User: A surface built from helices, with greasy side chains lying among acidic and basic ones, asks a binder to cover nonpolar patches without stranding charges. That is the problem posed by this haemophore haem-binding domain-containing protein from Mycobacteriaceae.

Target sequence: MGSAFAGALAAAMLCGSAGTAAAAPAGCTAADLARVSASVATDTETYLTAHSDVNEFFTSLKTMPAEQVQSSVESYMDSHPQVHDDLKKIRQPRNDLQKRCNWSSDELPD

Starting nanobody: EVQLVESGGGVVQPGGSLRLSCVASRILGIIDLMAWYRQTPGNQRDWLATIVLDGSTYYADSVKGRFTVSRDNAKNTVYLQMNSLRPEDTALYYCRDGFDKYWGQGTLVTVSS

A model of the two together, with the target as the first chain:
């Protein structure tokens, strides 16, 4: 009596947990995340190709002394606010998807 | 306003390990430009590690080989794995969003025997 009930309840609870996919809004699948992420990567590549000065800056990080990388990126964005805004806009669709689909890290354990 | 929340700090003996986490709040920025710093009283914040847009990582000489920065984009979380901790690593540890220029509140790491 006891072991059969325990086994069945455990299986039912695991099935119940899988129901999270049914609660997702439309357009919130793993494939949607992959598609949007790929689009953002493509748009980033297109942007860097069209703006050779930005591409050269980020390429230069590869050969820069490591201790200068962080300050150089921050200084670059300070002196190039349009680049900062452009990159932010290019990445916005992934941010929007994560927000709309409630994939916020607020729910993640530390 | 964006919040960055560090966690994982604590008291550990020399030679020990800790993993720090930095979680961005509900509005996602570009976390690909994230860095870890630490600060002792009366001093500037010292840069430790950076992870940039393409996933490349960079380390200060004082922590290279002992600390590892990593990123989980699905969780909006950046980690700092700290191994072989020394008393000199005792500090308040901050994450920084270098793209949007935000600081977290800090998490205290104490390495003492």
């Amino acid at each position: 009596m006891g072991s059969a009930f325990a086994g069945a309840l455990a299986a039912a609870m695991l099935c119940g947990s899988a129901g999270t996919a049914a609660a997702a809004p439309a357009g919130c699948t793993a494939a949607d995340l992959a598609r949007v992420s790929a689009s953002v990567a493509t748009d980033t590549e297109t942007y860097l190709t069209a703006h050779s000065d930005v591409n050269e800056f980020f390429t230069s990080l590869k050969t820069m002394p490591a201790e200068q990388v962080q300050s150089s990126v921050e200084s670059y964005m300070d002196s190039h606010p349009q680049v900062h805004d452009d990159l932010k806009k290019i990445r916005q669709p992934r941010n929007d998807l994560q927000k709309r689909c409630n994939w916020s890290s607020d729910e993640l354990p530390d | 306003e964006v919040q960055l929340v560090e966690s994982g700090g604590g008291v550990v003996q020399p030679g020990g390990s800790l993993r720090l986490s930095c979680v961005a709040s509900r509005i996602l920025g570009i976390i690909d430009l994230m860095a870890w710093y630490r600060q002792t009283p009366g001093n500037q914040r010292d840069w430790l590690a950076t992870i940039v847009l393409d996933g490349s990582t960079y380390y200060a000489d004082s922590v290279k080989g002992r600390f590892t920065v990593s990123r989980d984009n699905a969780k909006n979380t950046v980690y700092l794995q700290m191994n072989s901790l020394r008393p000199e690593d005792t500090a308040l540890y901050y994450c920084r969003d270098g793209f949007d220029k935000y600081w977290g509140q800090g998490t205290l790491v104490t390495v003492s025997s």

How do they meet?

Expert: Every structure and outcome here is computed, not measured. Numbering runs sequentially along each chain, without an antibody scheme. Binder A35, Y37, W47 and T50 gather around target Q70, while binder F99 lies against target M77, H84, L87 and K88. Binder D32, D54, R96 and K101 form salt bridges with target R91, K62, E74 and D78, respectively.

User: What do the binder mutations L28F and G29F do?

Expert: Predicted binding is essentially unchanged, so the starting design remains the current lead. Both CDR1 positions only graze target N95 before and after, with F28 also brushing target Q92. Neither ring finds much surface to cover.

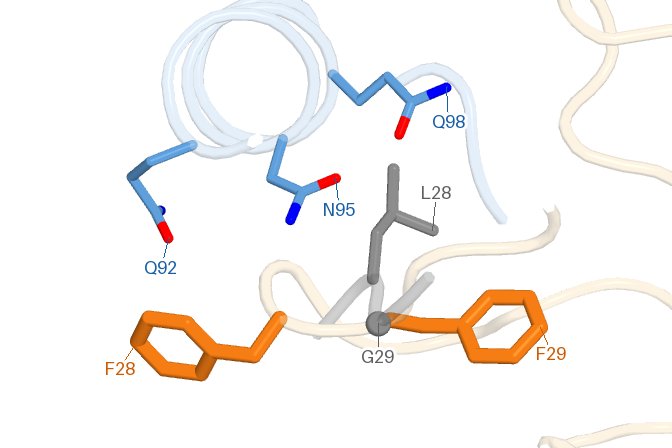
L28F and G29F are shown near target Q92, N95 and Q98, with old side chains gray, new ones orange and target residues blue. Dashes in these pictures mark polar contacts in a single prediction; a bond that most other predictions lack is treated as absent in the text.

User: What about R96P with F99M?

Expert: Predicted binding is far weaker, and the variant has no reliable placement. Proline cannot reproduce R96's salt bridge to target E74, and methionine lacks the ring that rests on target M77, H84, L87 and K88. Either CDR3 change could be responsible.

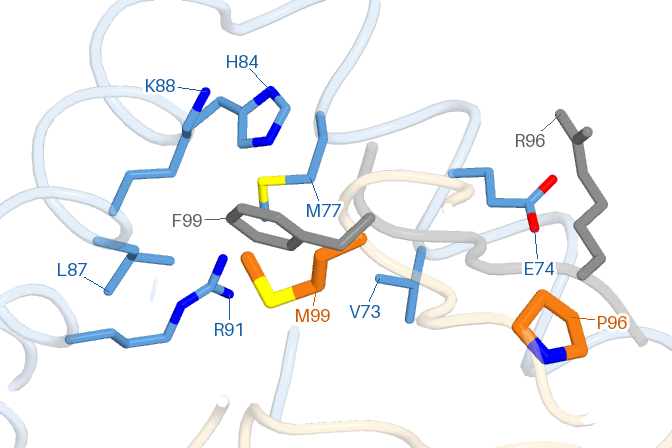
F99M and R96P appear with target E74, M77, H84 and L87.

User: And G29F with L53F?

Expert: This variant comes out ahead in the prediction and becomes the current lead. In CDR2, F53 keeps leucine's contact with target F58 and also reaches target T44. The binder shifts, and F29 now rests on target N95, hydrogen-bonding to it through the binder backbone. Larger side chains plausibly cover more surface, though G29F brings no gain alongside L28F, and neither mutation appears alone.

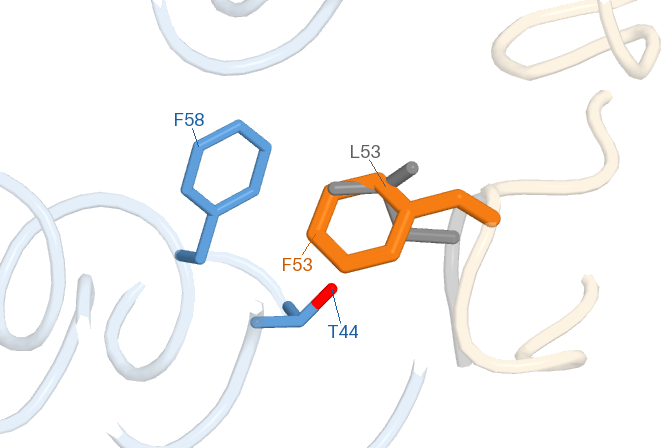
L53F is shown beside target T44 and F58.

User: How do F53H, S56L and R96H fare?

Expert: The predicted effect is strongly negative, with no trustworthy binding mode. Position 53 becomes more polar beside target F58, S56 loses the hydroxyl that bonds to target K62, and a short, mostly neutral histidine replaces the arginine paired with target E74. Any of these may contribute.

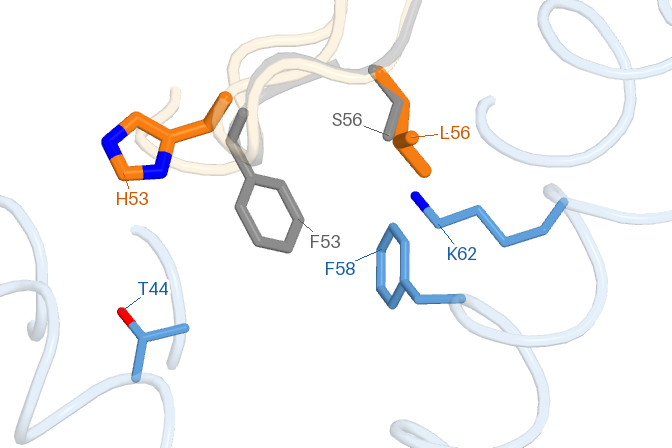
F53H and S56L are laid onto the earlier design's pose near target T44, F58 and K62.

User: What happens with L28S, L33P and V52I?

Expert: Predicted binding is stronger, and all three carry forward. Where L33 touches target Q70 and V73, P33 in a shifted pose adds target L61 and V69, plus a backbone hydrogen bond to Q70. I52 meets target K62, whereas valine has no stable partner. Position 28 stays peripheral. Proline may hold CDR1 in a helpful shape, but its share is not isolated.

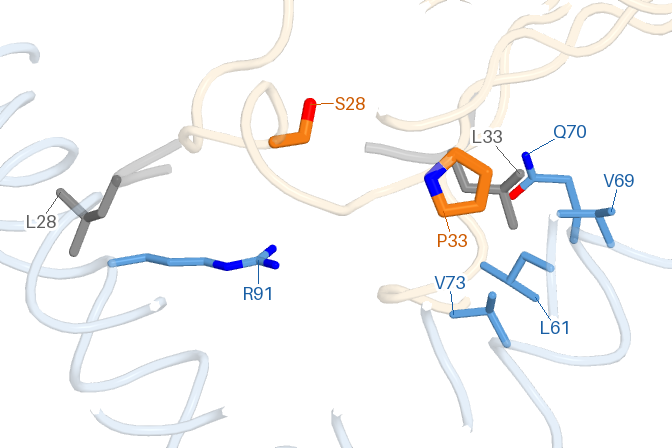
L33P and L28S appear with target L61, V69, Q70, V73 and R91, the old binder laid onto the new pose.

User: What about R26E, A35Q and F99W?

Expert: They come out far behind in the prediction. E26 gains a salt bridge to target K99, and Q35 still touches target Q70. However, W99 reaches target F58 while giving up target H84 and K88, and binder P33 loses its hold on target Q70. The bulkier residues may disturb the fit more than the new charge pair repays.

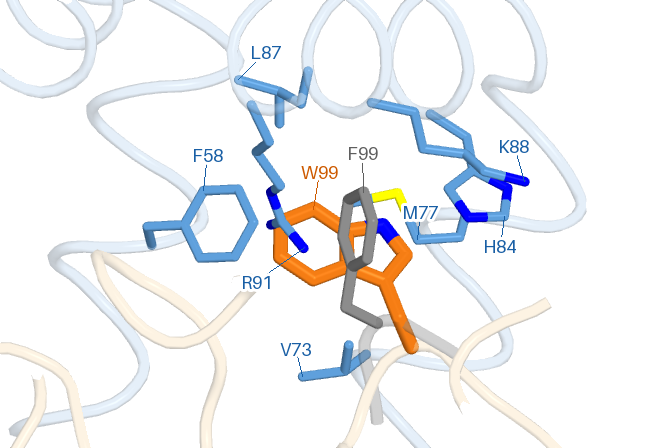
F99W is shown among target F58, M77, H84, L87 and R91.

User: And D32Q, P33S and G98H?

Expert: Predicted binding is much weaker. Q32 touches target R91 but cannot keep aspartate's salt bridge, and S33 loses all of proline's steady contacts. H98 places a ring against target Q70 and E74, where glycine bonds through its backbone. Lost packing and added bulk could both explain why the binder moves.

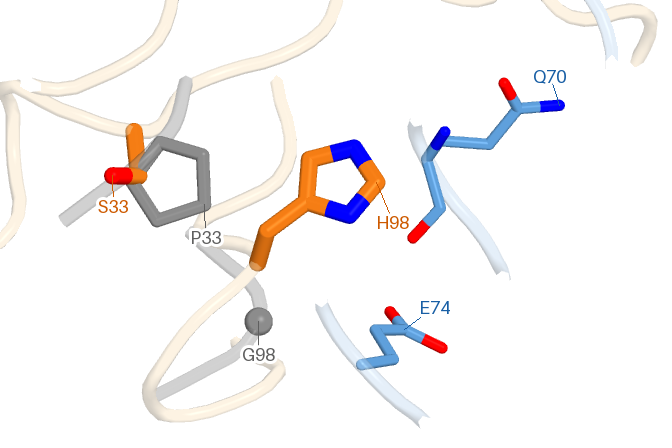
P33S and G98H appear near target Q70 and E74, the old binder laid onto the new pose.

User: What do I31L, G55S and S56G do?

Expert: The predicted effect is positive, making this the current lead. In CDR1, L31 keeps target T44 and F58 but trades target L48 for L87. Neither S55 nor G56 has a lasting partner. As the pose adjusts, binder W47 and T50 engage target Q70 and binder I52 meets target F58, although binder D32 loses its salt bridge. Leucine's different branching may fit better, or the CDR2 changes may help indirectly.

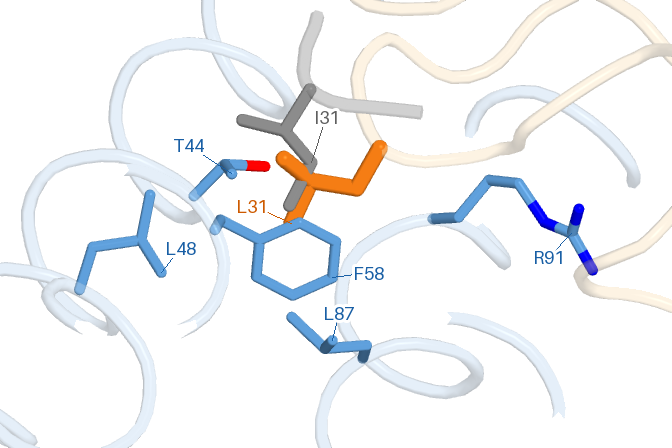
I31L is shown with target T44, L48, F58 and L87.

User: How about F29L, T50Y and Y58G?

Expert: This variant comes out behind in the prediction. F29, which now lies on target L87 and R91, gives way to a leucine without stable contact. Y50 touches target A66 and V69 but forfeits threonine's hydrogen bond to target Q70. G58 loses tyrosine's packing on that same A66 and V69 patch and its bond to the target L61 backbone. The new tyrosine apparently cannot offset these losses.

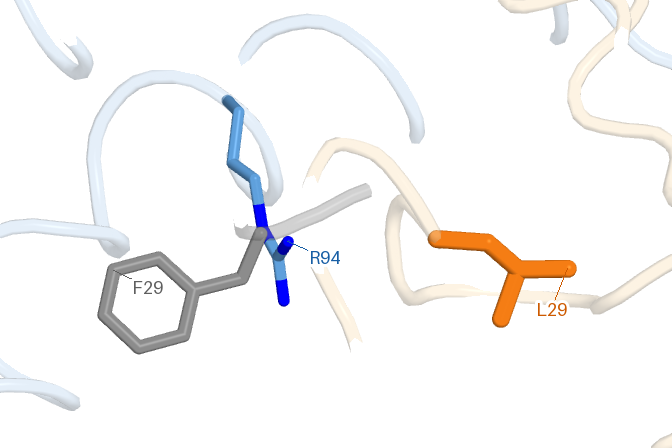
F29L appears near target R94, the old binder laid onto the new pose.

User: And R26D with L31F?

Expert: The predicted effect is sharply negative. D26 removes a positive charge near target R91, which ought to relieve repulsion. But F31 leaves target F58 and L87 for V40 and R91, and binder F29 loses its packing as the pose changes. The ring may be too large for leucine's place.

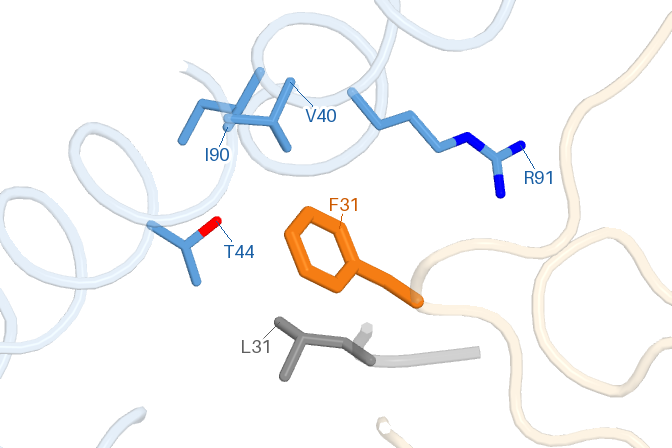
L31F appears with target V40, T44, I90 and R91, the old binder laid onto the new pose.

User: What about F53S, F99L and D100M?

Expert: Predicted binding is far weaker. S53 loses the ring's contacts with target F58 and L61. L99 keeps target H84 and meets M77, but releases L87, K88 and R91. Neutral M100 cannot maintain aspartate's salt bridge to target R91. Losing packing and charge pairing together probably accounts for the drop.

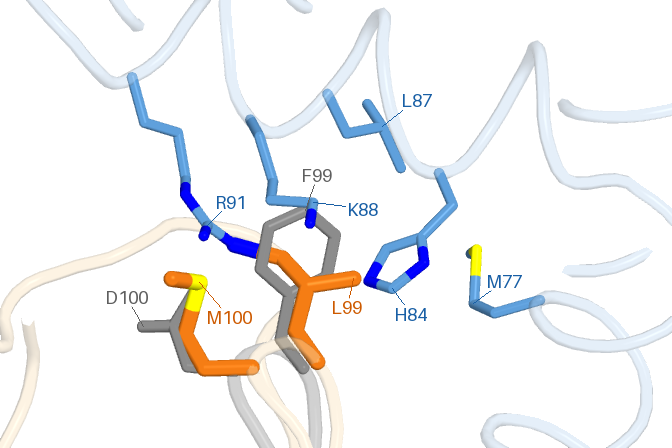
F99L and D100M are shown with target M77, H84, L87, K88 and R91.

User: How do A35H and R96P fare?

Expert: In the prediction they come out far behind. P96 touches target Q70, but the salt bridge to target E74 is gone. H35 adds target V69 to alanine's Q70 contact, while binder P33 slips off Q70. Crowding there is a possible cause, as is the missing charge.

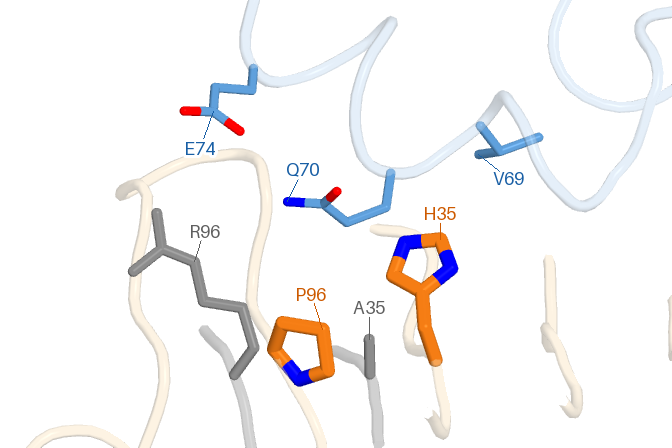
A35H and R96P appear beside target V69, Q70 and E74.

User: And F29E with T50Y?

Expert: The predicted effect is strongly negative, and no dependable complex emerges. Judging from the current lead, E29 puts a charge where a ring covers target L87, and Y50 puts bulk where threonine bonds to target Q70.

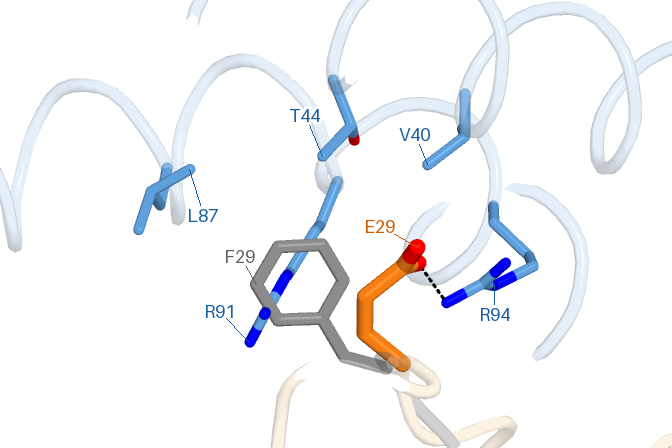
F29E is shown near target V40, L87, R91 and R94.

User: What happens with P33I and F53L?

Expert: Predicted binding is much weaker. The binder shifts, I33 retains target V73 but loses Q70, and L53 no longer holds target F58 or L61. Both replacements are nonpolar, which suggests that shape matters as well as greasiness.

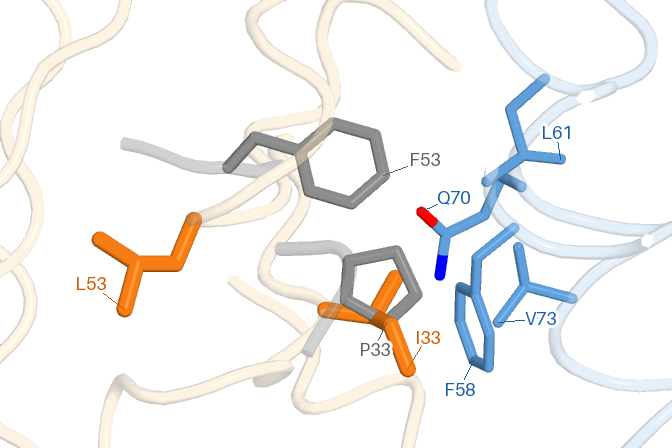
P33I and F53L appear with target F58, L61, Q70 and V73.

User: What about R26K, F53Y and Y59A?

Expert: This variant comes out far behind in the prediction. Y53 stays on target F58, bonds to its backbone and exchanges target L61 for K62. K26 only skims target N95, and A59 loses a faint touch on target A66. These local changes hardly explain so large a drop, though binder W47 and T50 also disengage from target Q70.

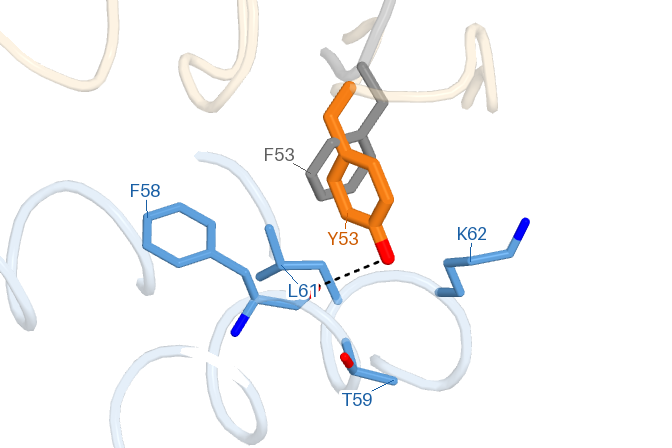
F53Y is shown beside target F58, T59, L61 and K62.

User: And P33L with Y58N?

Expert: The predicted effect is large and negative. L33 touches target Q70, V73 and E74 but lacks proline's backbone bond to Q70. N58 keeps target A66 and V69 yet loses the bond to the target L61 backbone, perhaps because it is too short. The pose also shifts, taking binder F29 off target L87.

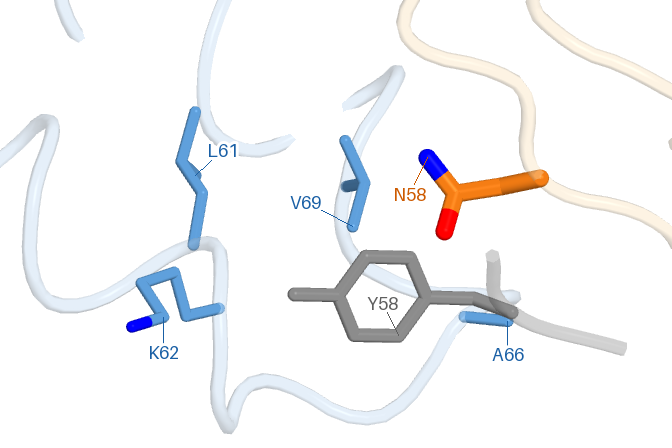
Y58N appears with target L61, K62, A66 and V69.

User: What do S28N, F29Y and F99M do?

Expert: Predicted binding is weaker. Position 28 has no stable partner either way. In a shifted pose, Y29 moves from target L87 and R91 to V40, while M99 holds target H84 and M77 but loses L87, K88 and R91. Withdrawing both rings from that patch is a likely cost.

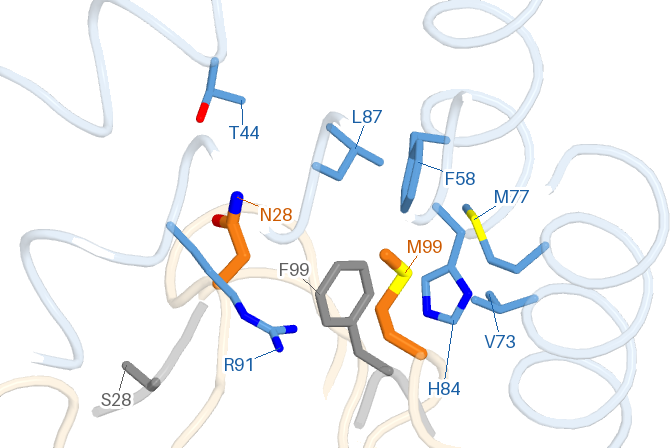
F99M and S28N are shown with target M77, H84, L87 and R91.

User: How about F29Y, P33Y and G98Q?

Expert: They come out far behind in the prediction, without a credible pose. In the current lead, compact P33 sits against target Q70 and V73, and G98 skirts target Q70 and E74, so larger residues may not fit. Y29 also adds a hydroxyl to the ring that covers target L87.

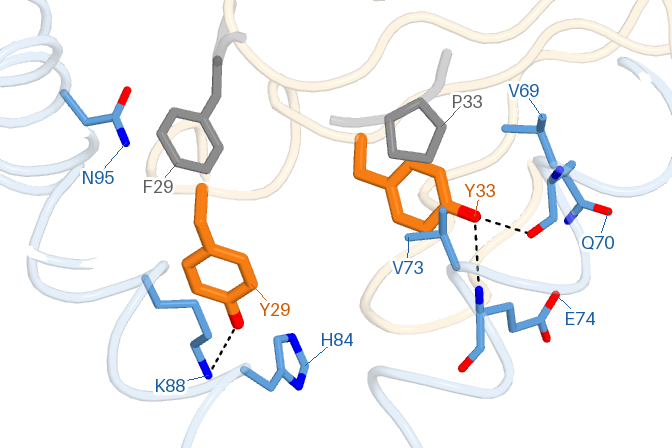
P33Y and F29Y appear with target V69, Q70, V73, E74 and N95.

User: Which design is best overall?

Expert: It is the one carrying L28S, G29F, I31L, L33P, V52I, L53F, G55S and S56G. Its predicted binding is far stronger than the starting nanobody's, and its interface is modelled with confidence.

Final sequence: EVQLVESGGGVVQPGGSLRLSCVASRISFILDPMAWYRQTPGNQRDWLATIIFDSGTYYADSVKGRFTVSRDNAKNTVYLQMNSLRPEDTALYYCRDGFDKYWGQGTLVTVSS

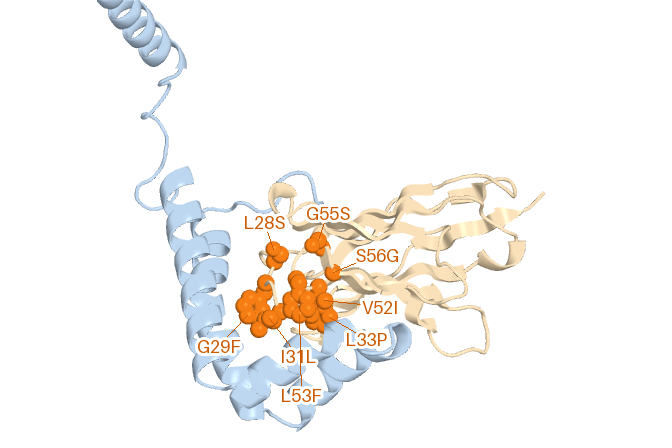
The whole final complex shows the target pale blue, the binder pale orange and side chains that differ from the start as orange spheres.

User: What does this target want from a binder?

Expert: Because the mutations come in groups, preferences at single positions are inferences. The predictions favor well-shaped nonpolar side chains over target F58, L61 and L87, with phenylalanine at binder positions 29, 53 and 99, leucine at 31 and isoleucine at 52. Around target Q70, they favor compact binder residues, P33, A35 and hydrogen-bonding T50, flanked by framework Y37 and W47. Binder Y58 supplies both a ring for packing and a hydroxyl that reaches the target L61 backbone. Complementary charges complete the interface, with binder R96, D100 and K101 facing target E74, R91 and D78.

The predictions disfavor combinations that remove the charge at binder 96, add bulk at 31, 35, 50 or 98, or replace P33 or Y58. They also argue against exchanging those phenylalanines for smaller or more polar residues, or even for the related rings in F29Y, F53Y and F99W.